Designing a nanobody against a bacterial BRCT domain-containing protein

How do you bind a surface where oily side chains sit among aspartates and exposed backbone? Nonpolar groups gain from being buried, while polar groups give up their water only at a price. That is the problem posed by our site, a patch of helix, strand and loop on a bacterial BRCT domain-containing protein.

Here is the target: MAGKTFVLSGALESMGRQEATEKIEALGGKVSGSVSKKTDFLLSGEKSGSKYTKAQELGIAIIDEDAFLALVTGGGFDL

And here is the starting nanobody, our binder: QVQLQESGGGVVGPGGSLRLACAFSGRPFSFIAYAWFRQTPGEERDFVAAINVISGRTSYGDFVEGRFTITRDNAKNTVNLQMNFLKPEDTADYYCAALVLTPDQLLKVYWGQGTQVTVSS

Predicted starting complex, target first:
Amino acid sequence: MAGKTFVLSGALESMGRQEATEKIEALGGKVSGSVSKKTDFLLSGEKSGSKYTKAQELGIAIIDEDAFLALVTGGGFDL
Amino acid sequence: QVQLQESGGGVVGPGGSLRLACAFSGRPFSFIAYAWFRQTPGEERDFVAAINVISGRTSYGDFVEGRFTITRDNAKNTVNLQMNFLKPEDTADYYCAALVLTPDQLLKVYWGQGTQVTVSS
């Protein structure tokens, strides 16, 4: 995940935004507040809104919580 | 719908070997990575091994200590886990997983049903 930019959207069931940010940063990633063409992933929790729509419009990969948990447990799977 | 089926689990003595296989079926998606996880009752899932489809790079959980090897067979659409020098602490349900990118840009994980590995003295 090194050098990858994430945007968080919605609420995760398993952790808060600060914890999710810490896990992303531990893998060398960054968290941004808004979706842009430089965004690599949108982490989508429950009740995602306009960030989800923008990610779809820009063709940005959207990660649900289950996939995120697998990724952080597995060290990012060399993505 | 993607489906994963594990095989190769069983009972073995300490120091023994097992080879797990995971077969993929269903509608075609872009597979990104395959992985093995394991879980004992009441515990969190532990990462065992992963292989990136594009780079071919592998990674292992620290407890593996060089004893397990993940490989991919493109022709058979399978991923395998060779487990050598098995210890009683390796006893667990072993799950394969596939990280998949769907055509609508969703990165999803699919899980198998699990296969039990029991290492008993």

Every structure and binding effect I describe is a computed prediction, not a measurement. Numbering runs sequentially along each chain rather than by an antibody scheme. Each mutant is built on, and compared with, the best binder so far, which I call the parent sequence.

1. We begin with V109N, in the binder's CDR3 loop, where valine rests against the target's helical Asp66 and Ala67. Evaluated computationally, the swap hurts binding. Asparagine touches target Ala67 and Ala70 instead, and their methyl groups probably offer a polar amide little. Valine stays.

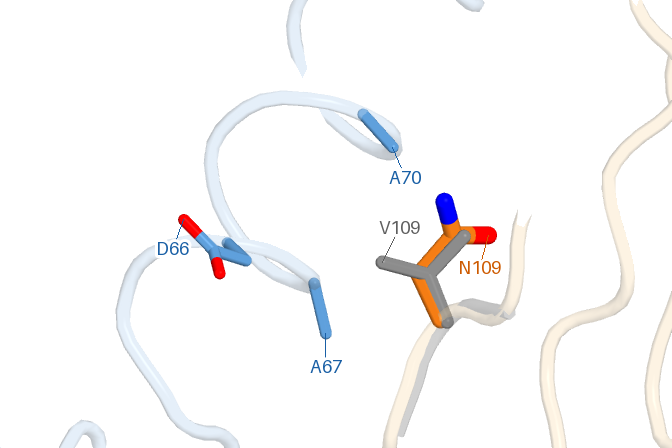
V109N beside target Asp66, Ala67 and Ala70, with the old side chain gray, the new one orange and target residues blue. In every panel, a dashed line is a polar contact in that particular model; the text goes by what most predictions agree on, which may be fewer bonds.

2. Next is A35L+Q105H. Ala35, in CDR1, touches target Phe77, while Gln105, in CDR3, touches target Gly59 and pairs backbones with Ile62. Predicted binding trails that of the parent sequence, so neither swap is kept. Both positions retain their partners, but the binder's Phe37, Phe47 and Asn52 lose contacts with Phe77. The larger leucine may disturb that ring's seating, though the swaps weren't tested separately.

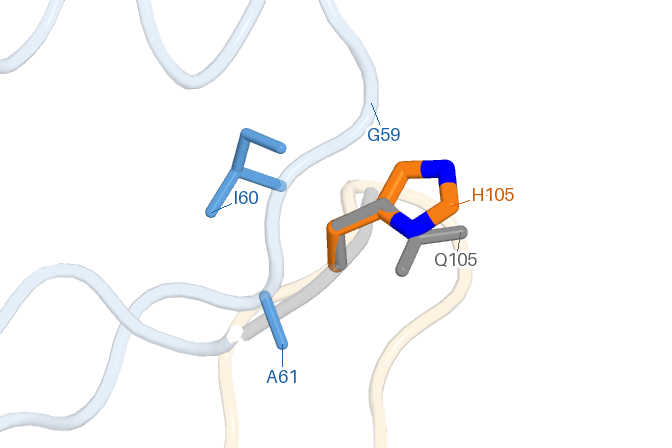
Q105H beside target Gly59, Ile60 and Ala61.

3. L107I alters a CDR3 leucine that lies against target Ile63 and pairs backbones with Ile62. Compared with the parent sequence, this mutant shows a predicted gain in affinity. Isoleucine preserves those contacts and adds target Phe41 and Ala61, while binder Leu99 shifts from target Leu79 to Ala67. Branching near the backbone plausibly suits this strand-like pairing. We carry L107I forward.

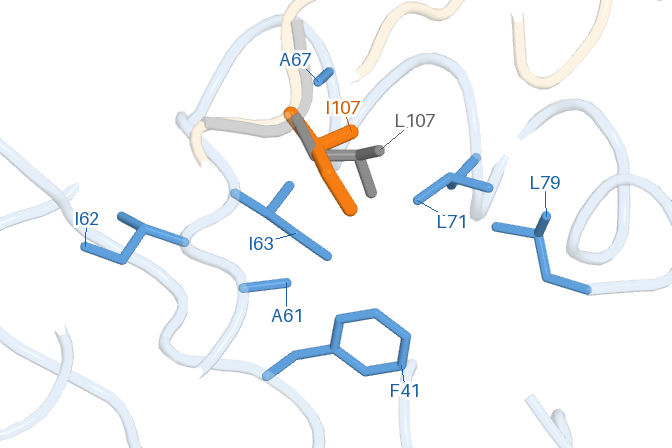
L107I among target Phe41, Ala61, Ile62 and Ile63.

4. R57V replaces a CDR2 arginine that forms a salt bridge with target Asp78. The modelled interaction benefits. Valine still touches Asp78, without the charge pairing, so contacts alone don't explain the gain. Perhaps the bridge never repaid the cost of immobilizing and desolvating arginine. R57V joins the parent sequence.

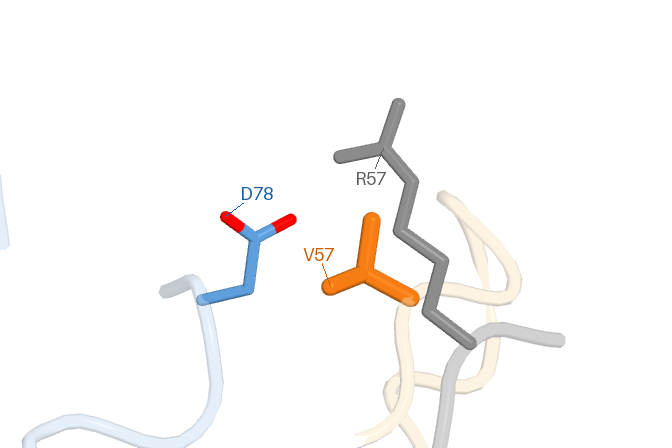
R57V beside target Asp78.

5. L99I changes a CDR3 leucine that now sits against the target's helical Ala67 and Leu71. By prediction, the swap may render the binder less potent. Isoleucine leaves those residues for target Phe77, and binder Ile32 picks up target Leu79. That apparently fails to make up for leaving the helix, and we keep leucine.

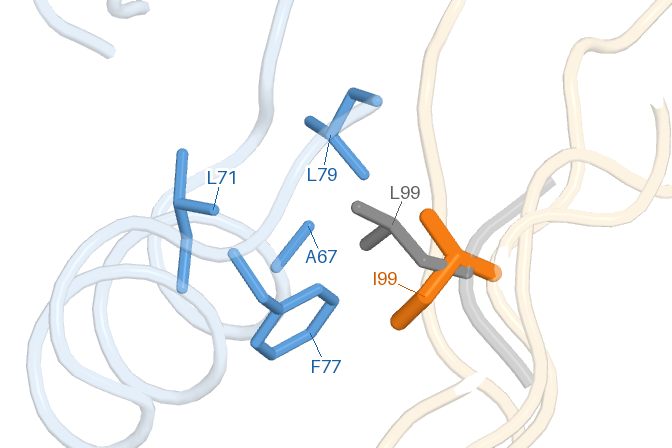
L99I among target Ala67, Leu71, Phe77 and Leu79.

6. In CDR2, S55Y replaces a serine that hydrogen-bonds to target Asp78. The swap weakens predicted binding. Tyrosine finds no lasting partner, although binder Ile32 again reaches target Leu79. Its hydroxyl probably sits too far out to take over serine's bond, so serine remains.

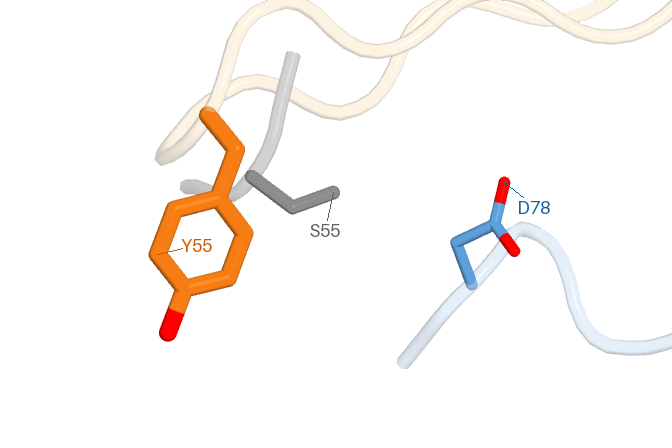
S55Y beside target Asp78.

7. S55G strips that same serine of its side chain, the partner of target Asp78. When binding is computed, the swap hurts it. Glycine makes no stable contact, and binder Ala33 loses target Phe77. With both a larger and a smaller residue set aside, the missing hydrogen bond is the likely common cause.

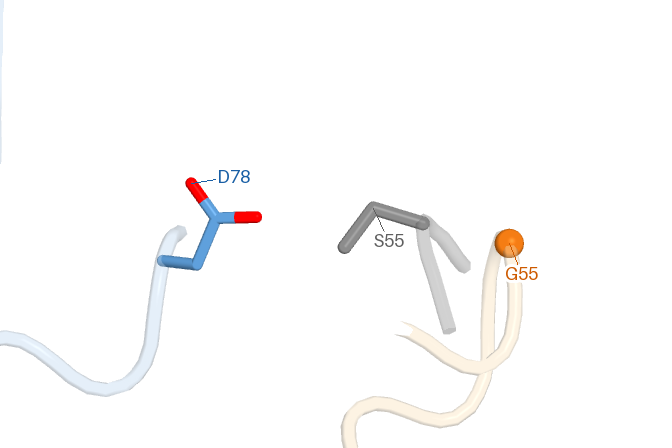
S55G beside target Asp78.

8. K108R exchanges positive side chains in CDR3, where lysine only grazes target Asp64 and Ala67. Predicted binding resembles that of the parent sequence. Arginine forms a salt bridge with Asp64, but competition from water may cancel its value. Lysine stays.

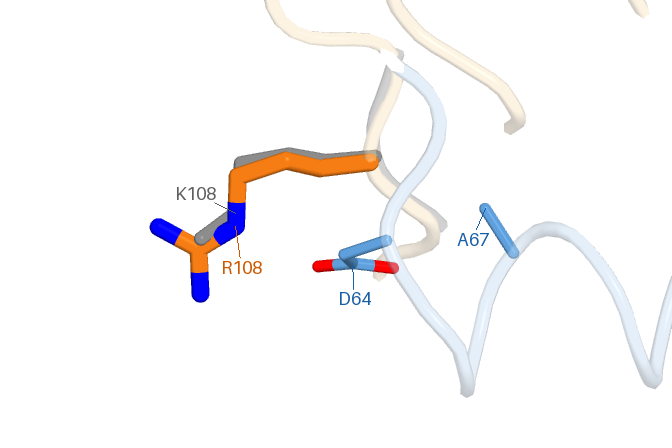
K108R beside target Asp64 and Ala67.

9. Now take I32F+N52G. Ile32, in CDR1, brushes target Leu79, while Asn52, in CDR2, lies against target Asp78 and hydrogen-bonds to the backbone of Phe77 and Asp78. Against the parent sequence, the mutant shows a large predicted loss of affinity. Phe32 finds no steady partner, Gly52 hardly reaches Asp78, and binder Leu99 trades target Ala67 for Phe77. I suspect the lost hydrogen bonds, but either swap could contribute. Both are dropped.

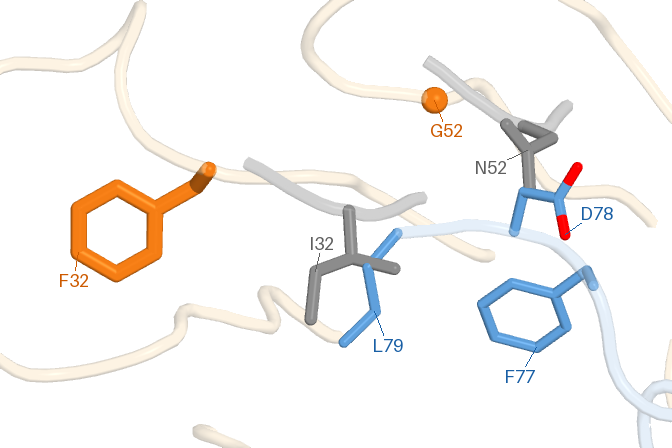
I32F+N52G near target Phe77, Asp78 and Leu79.

10. Q105T+L106I changes CDR3 neighbors whose side chains meet target Gly59 and Ile62, respectively. The computed interaction is essentially unaffected. Threonine loses Gly59 but keeps the backbone bond to Ile62, and isoleucine only skims target Tyr52 and Ile62. Backbone pairing may matter more here than side-chain packing. The parent sequence stands.

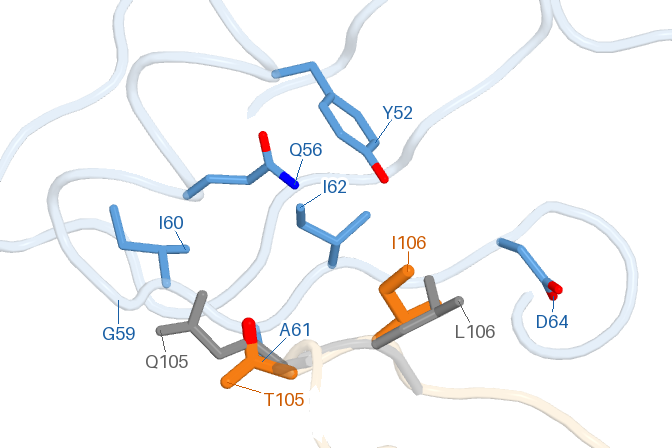
Q105T+L106I near target Tyr52, Gly59 and Ile62.

11. In L99V+I107K, the outgoing leucine contacts target Ala67 and Leu71, and the isoleucine contacts target Phe41, Ala61, Ile63 and the Ile62 backbone. The pair is predicted to render the binder far less potent. The model cannot place this mutant reliably, so its contacts are unknown. A charge in a nonpolar patch is a plausible cause, as is the shorter reach of valine. Neither swap is kept.

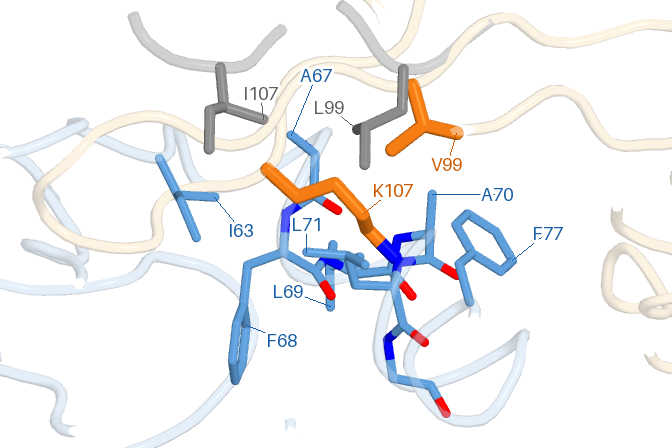
L99V+I107K laid onto the parent sequence's pose, near target Ile63, Ala67, Leu71 and Phe77.

12. Q105H+L106K returns to the glutamine on target Gly59 and the leucine on target Ile62. It has no appreciable effect on predicted binding. Histidine keeps glutamine's contacts and adds a hydrogen bond to the Gly59 backbone, while lysine trades Ile62 for a hydrogen bond to target Tyr52. These bonds may merely replace bonds to water, and we adopt neither swap.

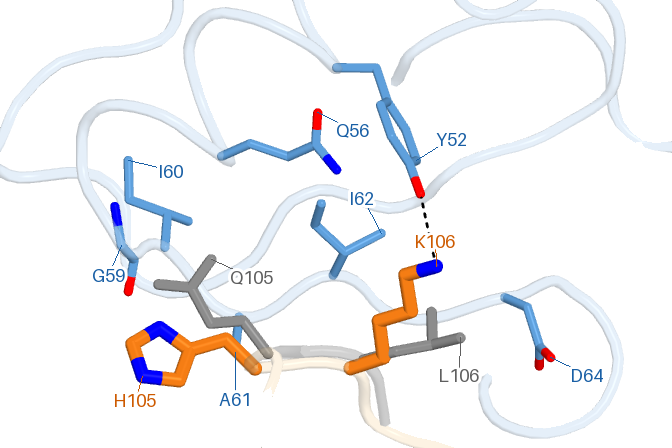
Q105H+L106K near target Tyr52, Gly59 and Ile62.

13. L99F+Q105L replaces the leucine on target Ala67 and Leu71 and the glutamine on target Gly59 and Ile62. Evaluated in the model, the pair helps binding. Phe99 spans target Ala67, Ala70, Phe77 and Leu79, while Leu105 keeps glutamine's contacts. Binder Ile32 and Ile107 gain target Leu79, and binder Phe37 moves from target Phe77 to Gly74. Binder Ala33 loosens from target Phe77, and binder Phe47 leaves target Thr73. The new ring plausibly bridges the helix and the target's tail, although neither swap is isolated. Both enter the parent sequence.

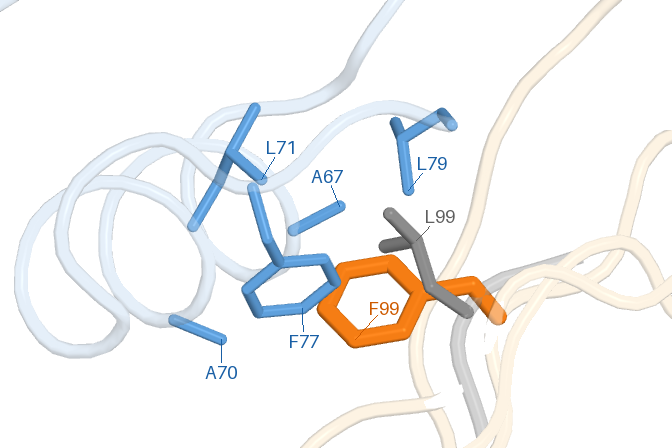
L99F among target Ala67, Ala70, Leu71, Phe77 and Leu79.

14. L106I now comes alone, changing the leucine that rests on target Ile62. Expected binding resembles that of the parent sequence. Isoleucine makes only glancing contact with target Tyr52 and Ile62, suggesting that this side chain contributes little. Leucine stays.

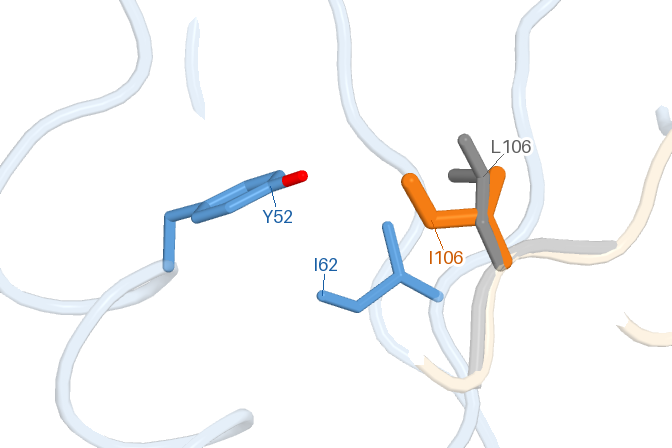
L106I beside target Tyr52 and Ile62.

15. A33I+F99L enlarges a CDR1 alanine that grazes target Phe77 and Leu79, and removes the ring spanning those residues, Ala67 and Ala70. Relative to the parent sequence, the mutant shows a predicted loss of affinity. Ile33 meets Phe77, but Leu99 scarcely reaches target Ala70 and Leu71. Binder Ile32 and Ile107 lose Leu79, and binder Phe37 loses target Gly74. This fits an organizing role for the ring, though Ile33 could also interfere. We keep neither swap.

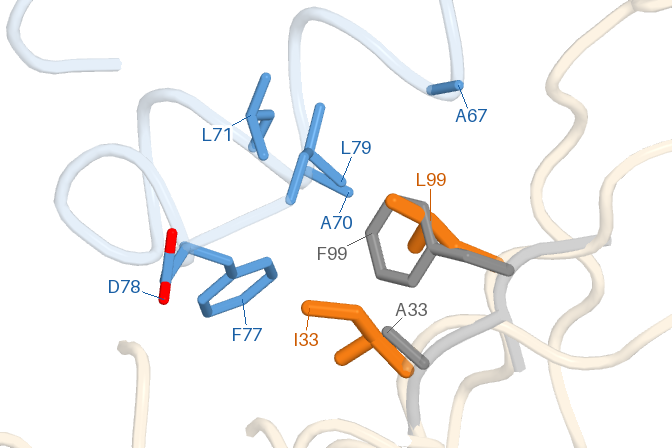
A33I+F99L among target Ala67, Ala70, Leu71, Phe77 and Leu79.

16. N52R+L105R replaces the asparagine bonded to the target's Asp78 backbone and the leucine on target Gly59 and Ile62. The predicted interaction suffers. Arg52 lies against target Asp78 and Leu79 and bonds to the Leu79 backbone. Arg105 adds a bond to the Gly59 backbone, while binder Phe37 loses target Gly74. The contacts don't clearly explain the decline, though ordering long, charged side chains may be costly. The parent sequence stands.

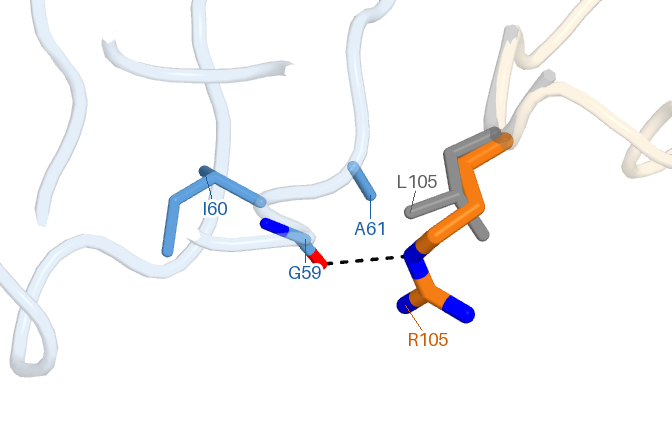
L105R beside target Gly59, Ile60 and Ala61.

The best design overall carries R57V+L99F+Q105L+L107I. It has a confidently modelled interface and is predicted to bind far better than the starting nanobody.

Here is its sequence: QVQLQESGGGVVGPGGSLRLACAFSGRPFSFIAYAWFRQTPGEERDFVAAINVISGVTSYGDFVEGRFTITRDNAKNTVNLQMNFLKPEDTADYYCAAFVLTPDLLIKVYWGQGTQVTVSS

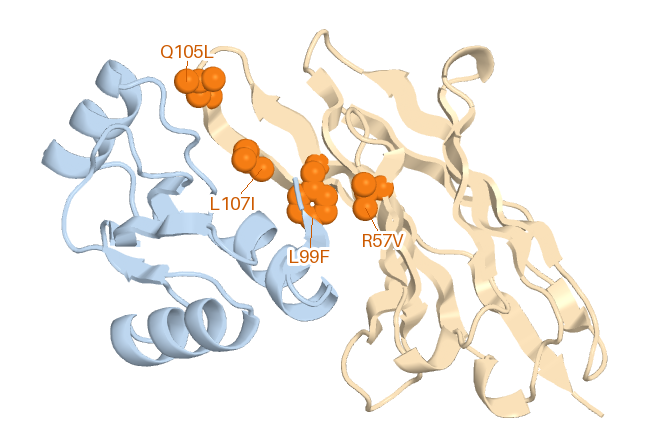
The final complex, with the target pale blue, the binder pale orange and side chains that differ from the start as orange spheres.

So what does this target want? The predictions favor a well-fitted nonpolar core bordered by hydrogen bonds to the target's backbone. In CDR3, that means isoleucine at 107, against target Phe41, Ile63 and Leu79, and probably an aromatic ring at 99, reaching from the helix to target Phe77 and Leu79. Binder Val109 covers the helix, while framework Phe37, Phe47 and Trp111 extend the packing over target Ala70, Thr73, Gly74 and Phe77.

Around that core, the predictions favor keeping the backbones of binder positions 105 and 107 paired with target Ile62. They also favor small polar residues near target Asp78: probably asparagine at binder position 52, and serine at 55, although the serine's bond is not evident in the final model. Valine is preferred to arginine at 57, and positions 105, 106 and 108 tolerate some variety.

They argue against asparagine at 109 and, less certainly, against charge at 107 or extra bulk at 33 and 35. And be wary of adding salt bridges or hydrogen bonds for their own sake, because here they brought no predicted gain.